Tuning a helical minibinder against barstar

The starting design is a 64-residue minibinder whose two helices, joined by a loop, lie against the strands and loops of its target, barstar (barnase inhibitor) from Corynebacterium.

Target sequence: MSVGRAYVAFDLDQVPHGDIQDFLHWFDLAAEFDDDSGTTTPELTRWYEALRAQYQPTPGWDGTKYFVARDFVWARISDAAAEDTARQLARELGVGFYITGDSTIKVELPDGTVIA

Starting design: SKEKEEYEAFMDKAWSIYLVYIKEAFKERGIPVDAYNISRAKQRFAIKYYDAVLAEFERLKALQ

A model of the two together, with the target as the first chain:
Amino acid sequence: MSVGRAYVAFDLDQVPHGDIQDFLHWFDLAAEFDDDSGTTTPELTRWYEALRAQYQPTPGWDGTKYFVARDFVWARISDAAAEDTARQLARELGVGFYITGDSTIKVELPDGTVIA
Amino acid sequence: SKEKEEYEAFMDKAWSIYLVYIKEAFKERGIPVDAYNISRAKQRFAIKYYDAVLAEFERLKALQ
Repeated sequence: MSVGRAYVAFDLDQVPHGDIQDFLHWFDLAAEFDDDSGTTTPELTRWYEALRAQYQPTPGWDGTKYFVARDFVWARISDAAAEDTARQLARELGVGFYITGDSTIKVELPDGTVIA
Repeated sequence: SKEKEEYEAFMDKAWSIYLVYIKEAFKERGIPVDAYNISRAKQRFAIKYYDAVLAEFERLKALQ
């Protein structure tokens, strides 16, 4: 049984994050329809590449997977230890952080601000 | 394992239901219904719905 949750790093300039409901509305549409172009911001690219180097994609429904879109990267990582790594990387790289599937709905900004 | 095989079959079923929806959503938005877009939709589905489908699988299994 997988214990992994999905982690979202997002571009603060393009993604509404001043109000949690505006963020969630944006994410509902992004999560459904945005294209996995493989091209994103330099900071999100670094977040993705650092995570992918440590938690490589694996096959199967329960495998580690990445979705790289223009304004965000979405990562389902089978190893639960990845959460702290993904959070810390987002802080260091100056991008927003969100966890899908968490019962606690919040966005964490790199300056330590929590939008809930 | 046998439980993993059952779960994967359950995920396949959930995906096939979602696929009906996403094909219509693509048509409404002018997105081509092709192998590339379906493959990317499957990736998003797996990321977005894995925990929810797993929770439903576990709930149904506990009722047996």

The target's Trp61, on a loop, is surrounded by the binder's Glu8, Met11, Asp12 and Trp15 from the first helix and Lys42, Phe45, Ala46 and Tyr50 from the second. The binder's Ile47 rests on the target's strands, while its Arg40, Arg44 and Lys48 meet an acidic stretch running from the target's Glu32 to Asp36.

Every structure and outcome here reflects a computed view of the interface, and none was measured in a lab. Each mutant makes one replacement in the current lead, the best design so far, and is compared with it.

1. Problem: What happens when the binder's Tyr50, in the second helix, changes to Trp? Solution: Predicted affinity is about the same, so Tyr stays. Tyr50 lies against the target's Trp61, Asp62 and Arg76. The larger ring keeps Arg76 but trades the other two for the target's Val3. New contacts appear elsewhere, including from the binder's Lys4 and Glu8 to the target's Asp62, and may offset what is lost.

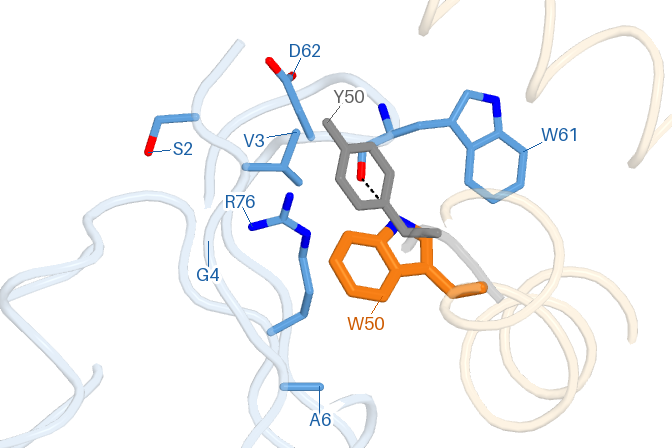
Tyr50 to Trp, with the old side chain in gray, the new one in orange, and target residues including Val3, Trp61, Asp62 and Arg76 in blue. Only one of the repeated predictions is pictured each time, with dashes for its possible hydrogen bonds; a bond that most other predictions lack is treated as absent in the text.

2. Problem: How does Lys42 to Ser, in the binder's second helix, fare? Solution: It is predicted to diminish binding and is dropped. Lys42 rests against the target's Trp61, whereas the Ser mutant cannot be placed reliably on the target. Lysine has a long hydrocarbon stem that can cover an aromatic ring, and serine is probably too short to substitute.

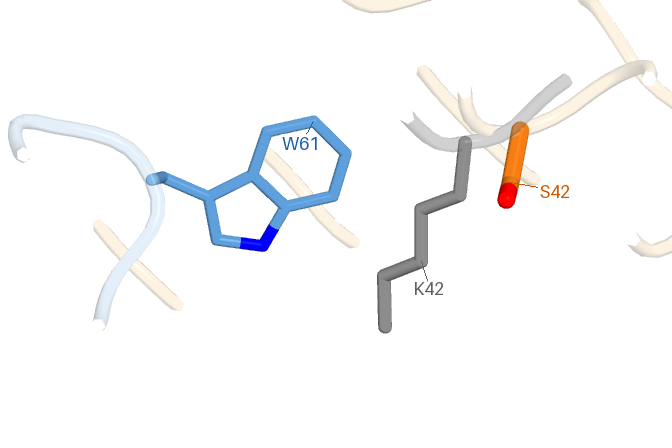
Lys42 to Ser, beside the target's Trp61.

3. Problem: What comes of Tyr36 to Arg, early in the binder's second helix? Solution: The result is a predicted gain, and this mutant becomes the current lead. Tyr36 hydrogen-bonds to the backbone of the target's Asp36. Arg36 only grazes the target's Asp35, but the binder's Arg40 picks up a hydrogen bond to that same Asp36 backbone. Extra positive charge plausibly suits this acidic loop even without close contact.

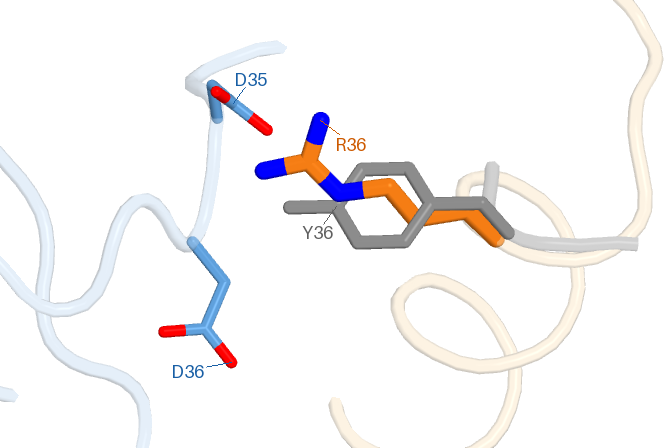
Tyr36 to Arg, with the target's Asp35 and Asp36.

4. Problem: What about Arg44 to Val, midway along the same helix? Solution: A large predicted loss follows, and Arg stays. Arg44 hydrogen-bonds to the backbone of the target's Ala31, Glu32 and Asp34 and leans on its Phe67 and Trp74. Valine has neither the reach nor the side-chain donors for this, which likely explains why the mutant finds no dependable binding position.

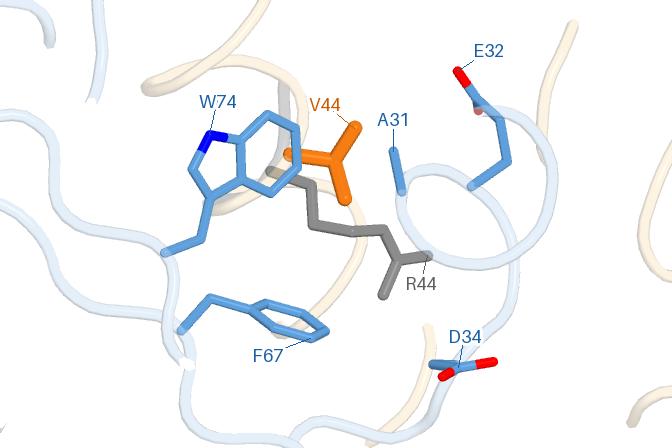
Arg44 to Val, overlaid on the earlier pose, with the target's Ala31, Glu32, Asp34, Phe67 and Trp74.

5. Problem: How does the binder respond to Tyr50 to Ser? Solution: Predicted affinity is far lower, and the replacement is discarded. The ring that touches the target's Trp61, Asp62 and Arg76 is gone, and the arrangement of the complex becomes uncertain. Since Trp is tolerated here, a broad side chain seems to matter more than a hydroxyl.

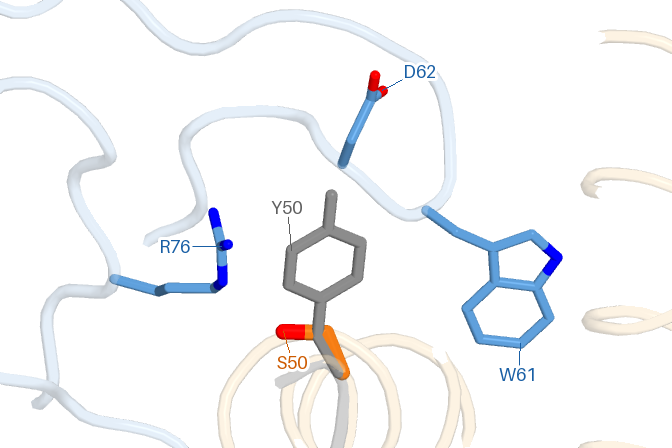
Tyr50 to Ser, overlaid on the earlier pose, with the target's Trp61, Asp62 and Arg76.

6. Problem: What does Ile31 to Leu do in the binder's connecting loop? Solution: It is predicted to destabilize the complex severely, so Ile remains. Ile31 only brushes the target's Phe33, yet the Leu mutant has no trustworthy placement. So light a contact does not explain the loss, though isoleucine's branching near the backbone may help shape the loop.

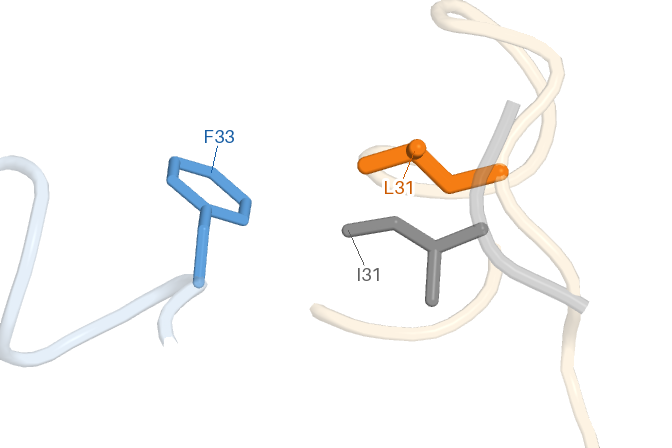
Ile31 to Leu, overlaid on the earlier pose, near the target's Phe33.

7. Problem: What is the effect of changing the binder's Lys42 to Tyr? Solution: This is predicted to be harmful and is not kept. Tyr lies against the target's Trp61, as Lys does. However, the binder's Lys4 loses its salt bridge to the target's Asp62, and its Arg40 loses the hydrogen bond to the target's Asp36 backbone. The rigid ring may disturb the wider fit.

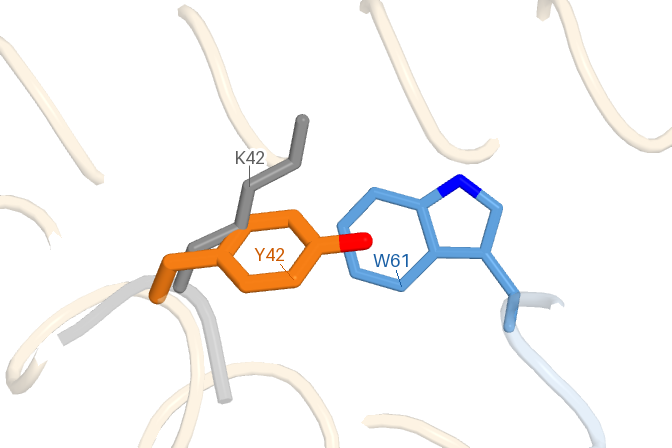
Lys42 to Tyr, beside the target's Trp61.

8. Problem: How does Tyr50 to Phe in the binder compare? Solution: It is predicted to be harmless but no better, so the current lead stands. Phe keeps the contacts with the target's Trp61, Asp62 and Arg76, and the binder's Arg44 adds one with the target's Phe33. Together with Trp and Ser, this suggests that the aromatic ring does the work and the hydroxyl is dispensable.

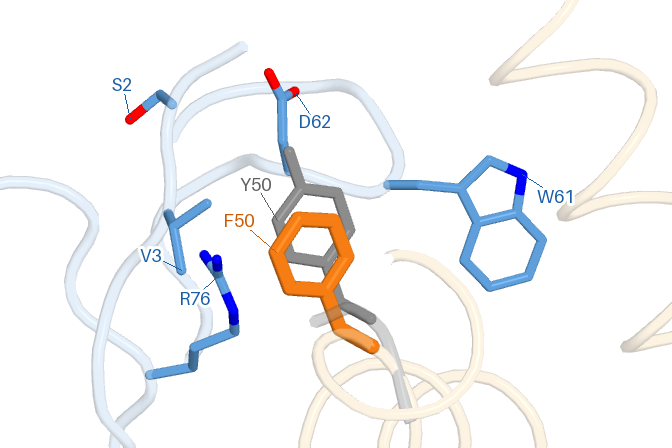
Tyr50 to Phe, with target residues including Trp61, Asp62 and Arg76.

9. Problem: What follows from Ala25 to Tyr, in the binder's first helix? Solution: The predicted loss is large, and Ala is retained. Its small methyl group sits against the target's Phe33, while with Tyr no clear binding arrangement emerges. There is probably too little room here for a bulky ring.

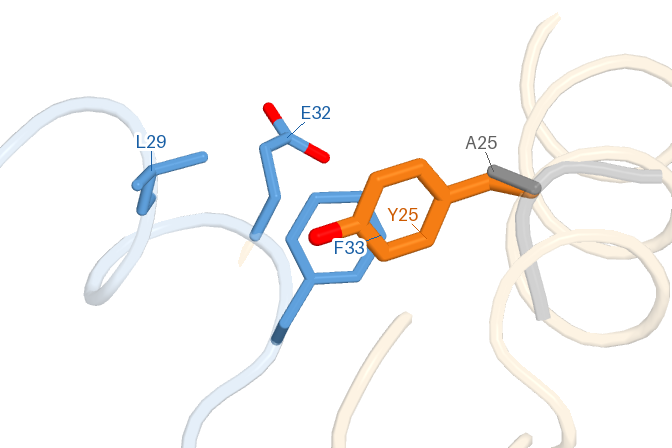
Ala25 to Tyr, overlaid on the earlier pose, with the target's Leu29, Glu32 and Phe33.

10. Problem: What if the binder's Lys42 changes to Leu? Solution: This is predicted to diminish binding sharply, and Lys stays. The contact between Lys42 and the target's Trp61 gives way to a complex that cannot be modelled with confidence. With Ser, Tyr and Leu all falling short, the position appears to favor lysine's combination of length, flexibility and charge.

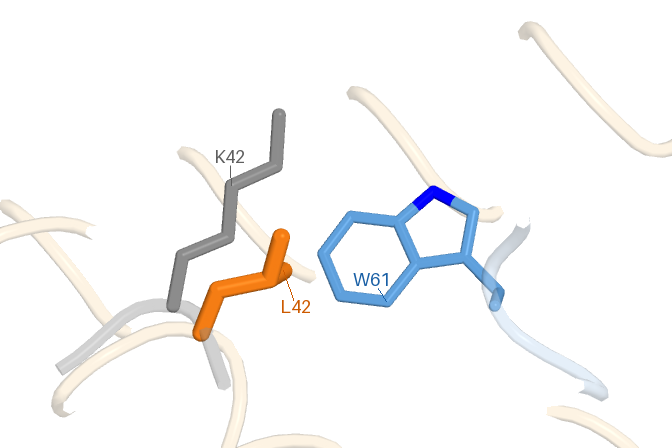
Lys42 to Leu, overlaid on the earlier pose, beside the target's Trp61.

11. Problem: How does Val20 to Asp, in the binder's first helix, turn out? Solution: It is predicted to be very harmful and is dropped. Val20 has no consistent contact with the target, so contacts cannot explain why the mutant's placement becomes unreliable. Aspartate is a poor helix former and costly to bury, so the binder's own fold may suffer.

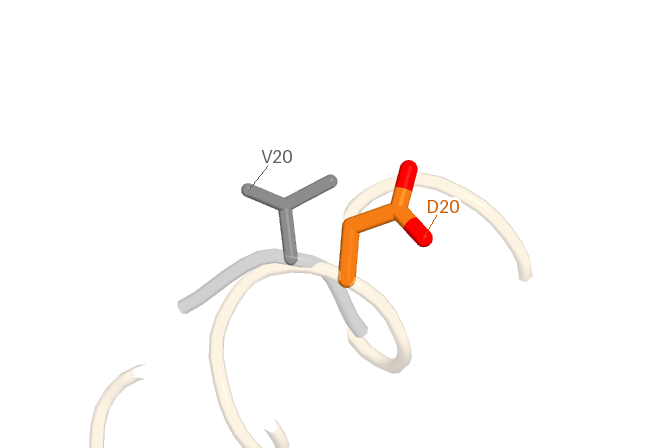
Val20 to Asp, overlaid on the earlier pose, with no target residue close enough to draw.

12. Problem: What does Gln43 to Leu bring to the binder's second helix? Solution: Predicted affinity hardly moves, and the current lead is unchanged. Gln43 hydrogen-bonds to the backbone of the target's Tyr66, whereas Leu nestles against its Lys65 and Phe67. The binder shifts, gaining contacts with the target's Met1, Ala31 and Trp61 while losing some with its Glu32 and Phe33. These exchanges seem to cancel.

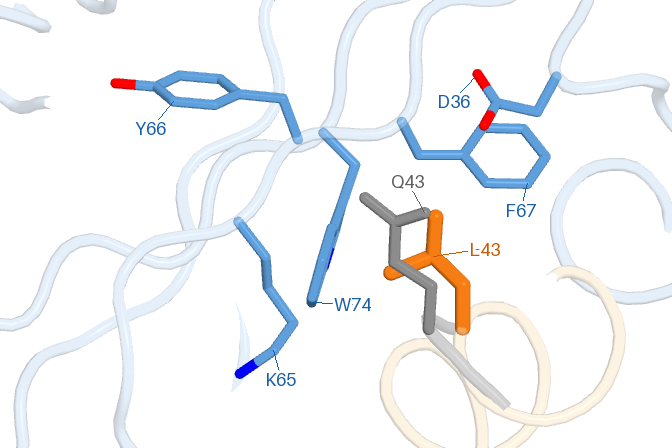
Gln43 to Leu, with target residues including Lys65, Tyr66 and Phe67.

13. Problem: What happens with Phe45 to Ile, in the same helix? Solution: The replacement is predicted to destabilize the complex greatly and is rejected. Phe45 helps enclose the target's Trp61, and with Ile it is unclear where the binder sits. Both side chains are hydrophobic, so the size and flat shape of the ring are probably what count.

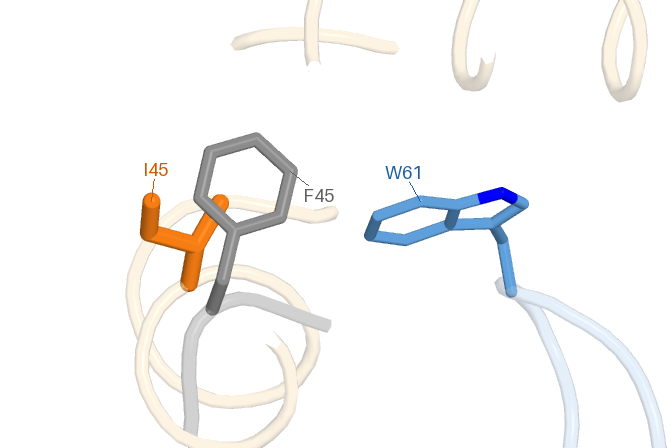
Phe45 to Ile, beside the target's Trp61.

14. Problem: How does the binder fare with Gln43 to Lys? Solution: There is no clear predicted gain or loss, so Gln remains. Lys preserves the hydrogen bond to the backbone of the target's Tyr66, touches its Phe67 and forms a salt bridge with its Asp36. An added salt bridge need not help, perhaps because pairing the charges costs them favorable contact with water.

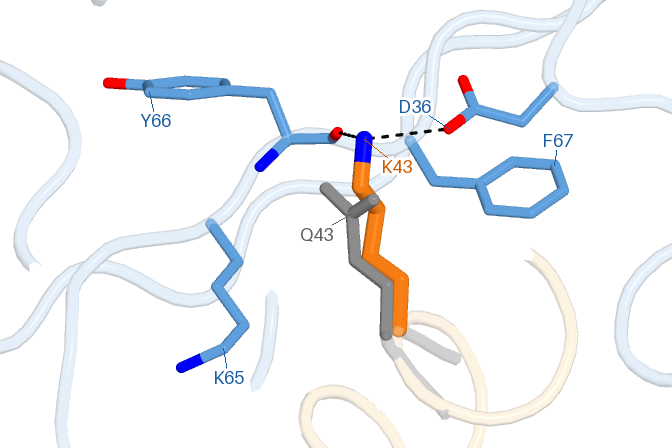
Gln43 to Lys, with the target's Asp36, Lys65, Tyr66 and Phe67.

15. Problem: What comes of Tyr7 to Arg, early in the binder's first helix? Solution: It is predicted to be neutral and is not carried forward. Tyr7 just skims the target's Trp61, and Arg makes no lasting target contact. The binder's Tyr49 gains a hydrogen bond to the target's Glu32, with no evident net benefit. The light touch from Tyr7 appears expendable.

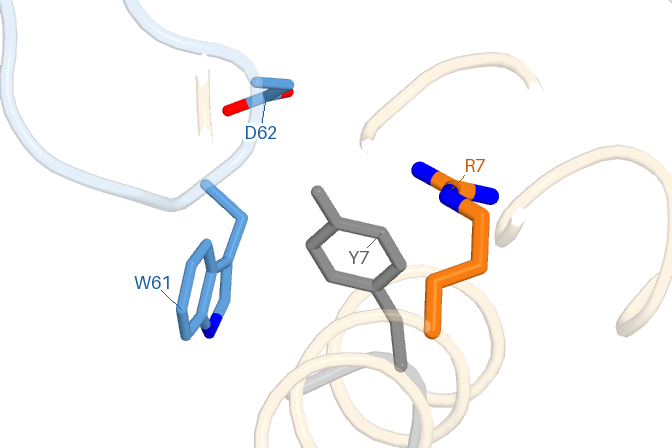
Tyr7 to Arg, with the target's Trp61 and Asp62.

16. Problem: What about Asp12 to Lys, further along that helix? Solution: Predicted affinity is lower, so Asp stays. Asp12 hydrogen-bonds to the target's Trp61, presumably accepting from the ring NH. A lysine side chain cannot accept that bond and makes only glancing contact. New contacts from the binder's Arg44 to the target's Ala31 and Phe33 apparently do not compensate.

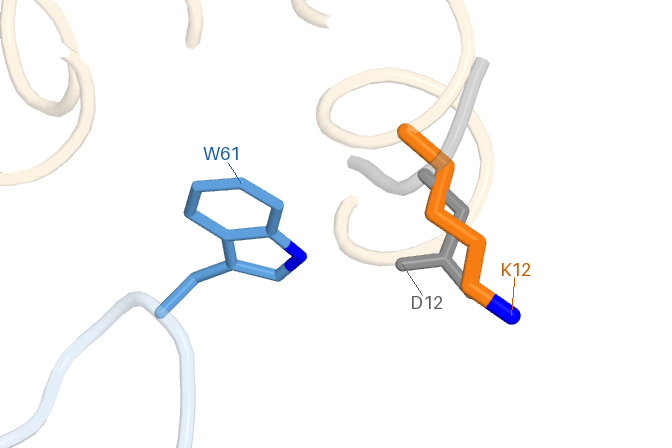
Asp12 to Lys, beside the target's Trp61.

17. Problem: What does Asp51 to Gly do in the binder's second helix? Solution: It is predicted to boost binding and joins Arg36 in the current lead. Asp51 touches the target's Gly4, hydrogen-bonds to its Arg5 backbone and forms a salt bridge with its Arg76. Gly merely brushes the target's Val3 and Gly4. Elsewhere, the binder's Arg40 gains contact with the target's Phe67 and a hydrogen bond to the Val68 backbone, and the binder's Arg44 settles against the target's Ala31, while the binder's Gln43 loses its hydrogen bond. Removing the side chain may let the helix seat better overall.

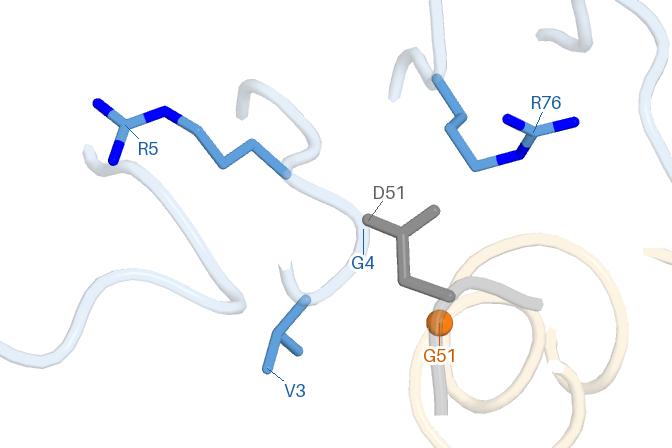
Asp51 to Gly, with the target's Val3, Gly4, Arg5 and Arg76.

18. Problem: How does Glu58 to Asp, near the end of that helix, play out? Solution: It brings a large predicted loss and is discarded. Glu58 scarcely reaches the target's Met1, yet the Asp mutant has no well-defined position on the target. The contacts leave this unexplained, although aspartate's weaker preference for helices is one possibility.

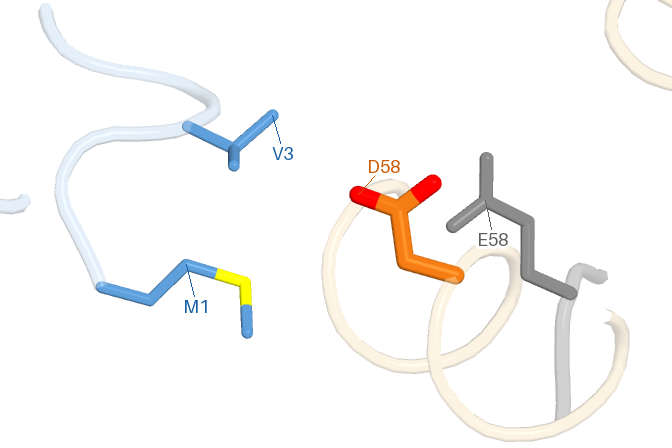
Glu58 to Asp, with the target's Met1 and Val3.

19. Problem: What is the effect of changing the binder's Tyr7 to Phe? Solution: It is predicted to be helpful, and the mutant becomes the current lead. Tyr7 lightly touches the target's Trp61, while Phe has no persistent target contact. Arg also gives up that touch without a gain, so the contacts do not explain the result. A plain hydrophobic ring may fit better within the binder itself.

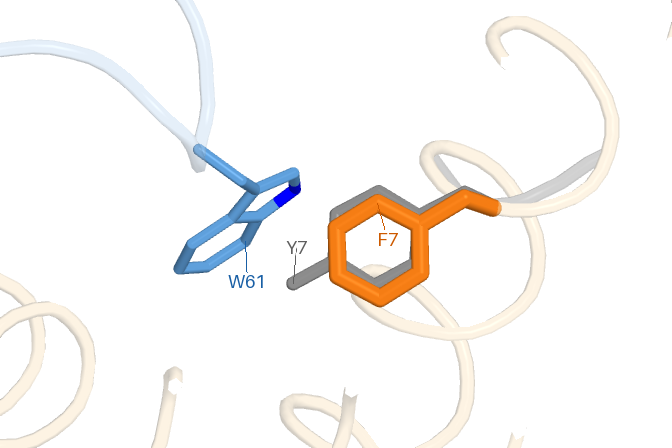
Tyr7 to Phe, near the target's Trp61.

The best design overall carries Tyr7 to Phe, Tyr36 to Arg and Asp51 to Gly. Its predicted affinity is far higher than that of the starting design, and its interface is modelled with confidence.

Final design: SKEKEEFEAFMDKAWSIYLVYIKEAFKERGIPVDARNISRAKQRFAIKYYGAVLAEFERLKALQ

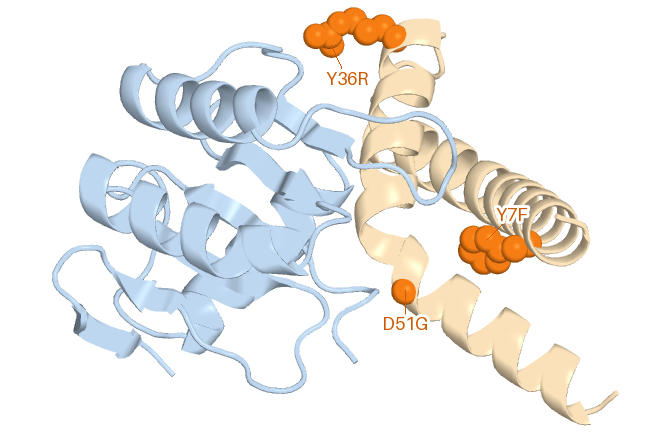
The whole final complex, with the target in pale blue, the binder in pale orange and the side chains that differ from the start as orange spheres.

The predictions favor a binder that encloses the target's Trp61. On the binder, that means a hydrogen-bond acceptor at Asp12, the long flexible Lys42, and aromatic rings at 45 and 50, where Tyr50 can also be Phe or Trp. The binder's Met11, Trp15 and Ala46 add to this enclosure, and its Ile47 covers the target's strands, though none of these is tested by replacement.

Along the target's acidic stretch, the predictions favor long, positive side chains. The binder's Arg44 bonds to the target's backbone, and in the final design its Arg36, Arg40 and Lys48 pair with the target's Asp36, Asp34 and Glu32, respectively. Small residues suit binder positions 25 and 51, Phe is preferred at 7, and position 43 accepts Gln, Leu or Lys.

The changes to avoid in the binder, by these predictions, are removing the rings at 45 and 50, shortening Arg44, replacing Lys42, reversing the charge of Asp12 and crowding Ala25. Val20, Ile31 and Glu58 are also best left alone, because a residue with little or no target contact can still carry a large predicted cost when replaced.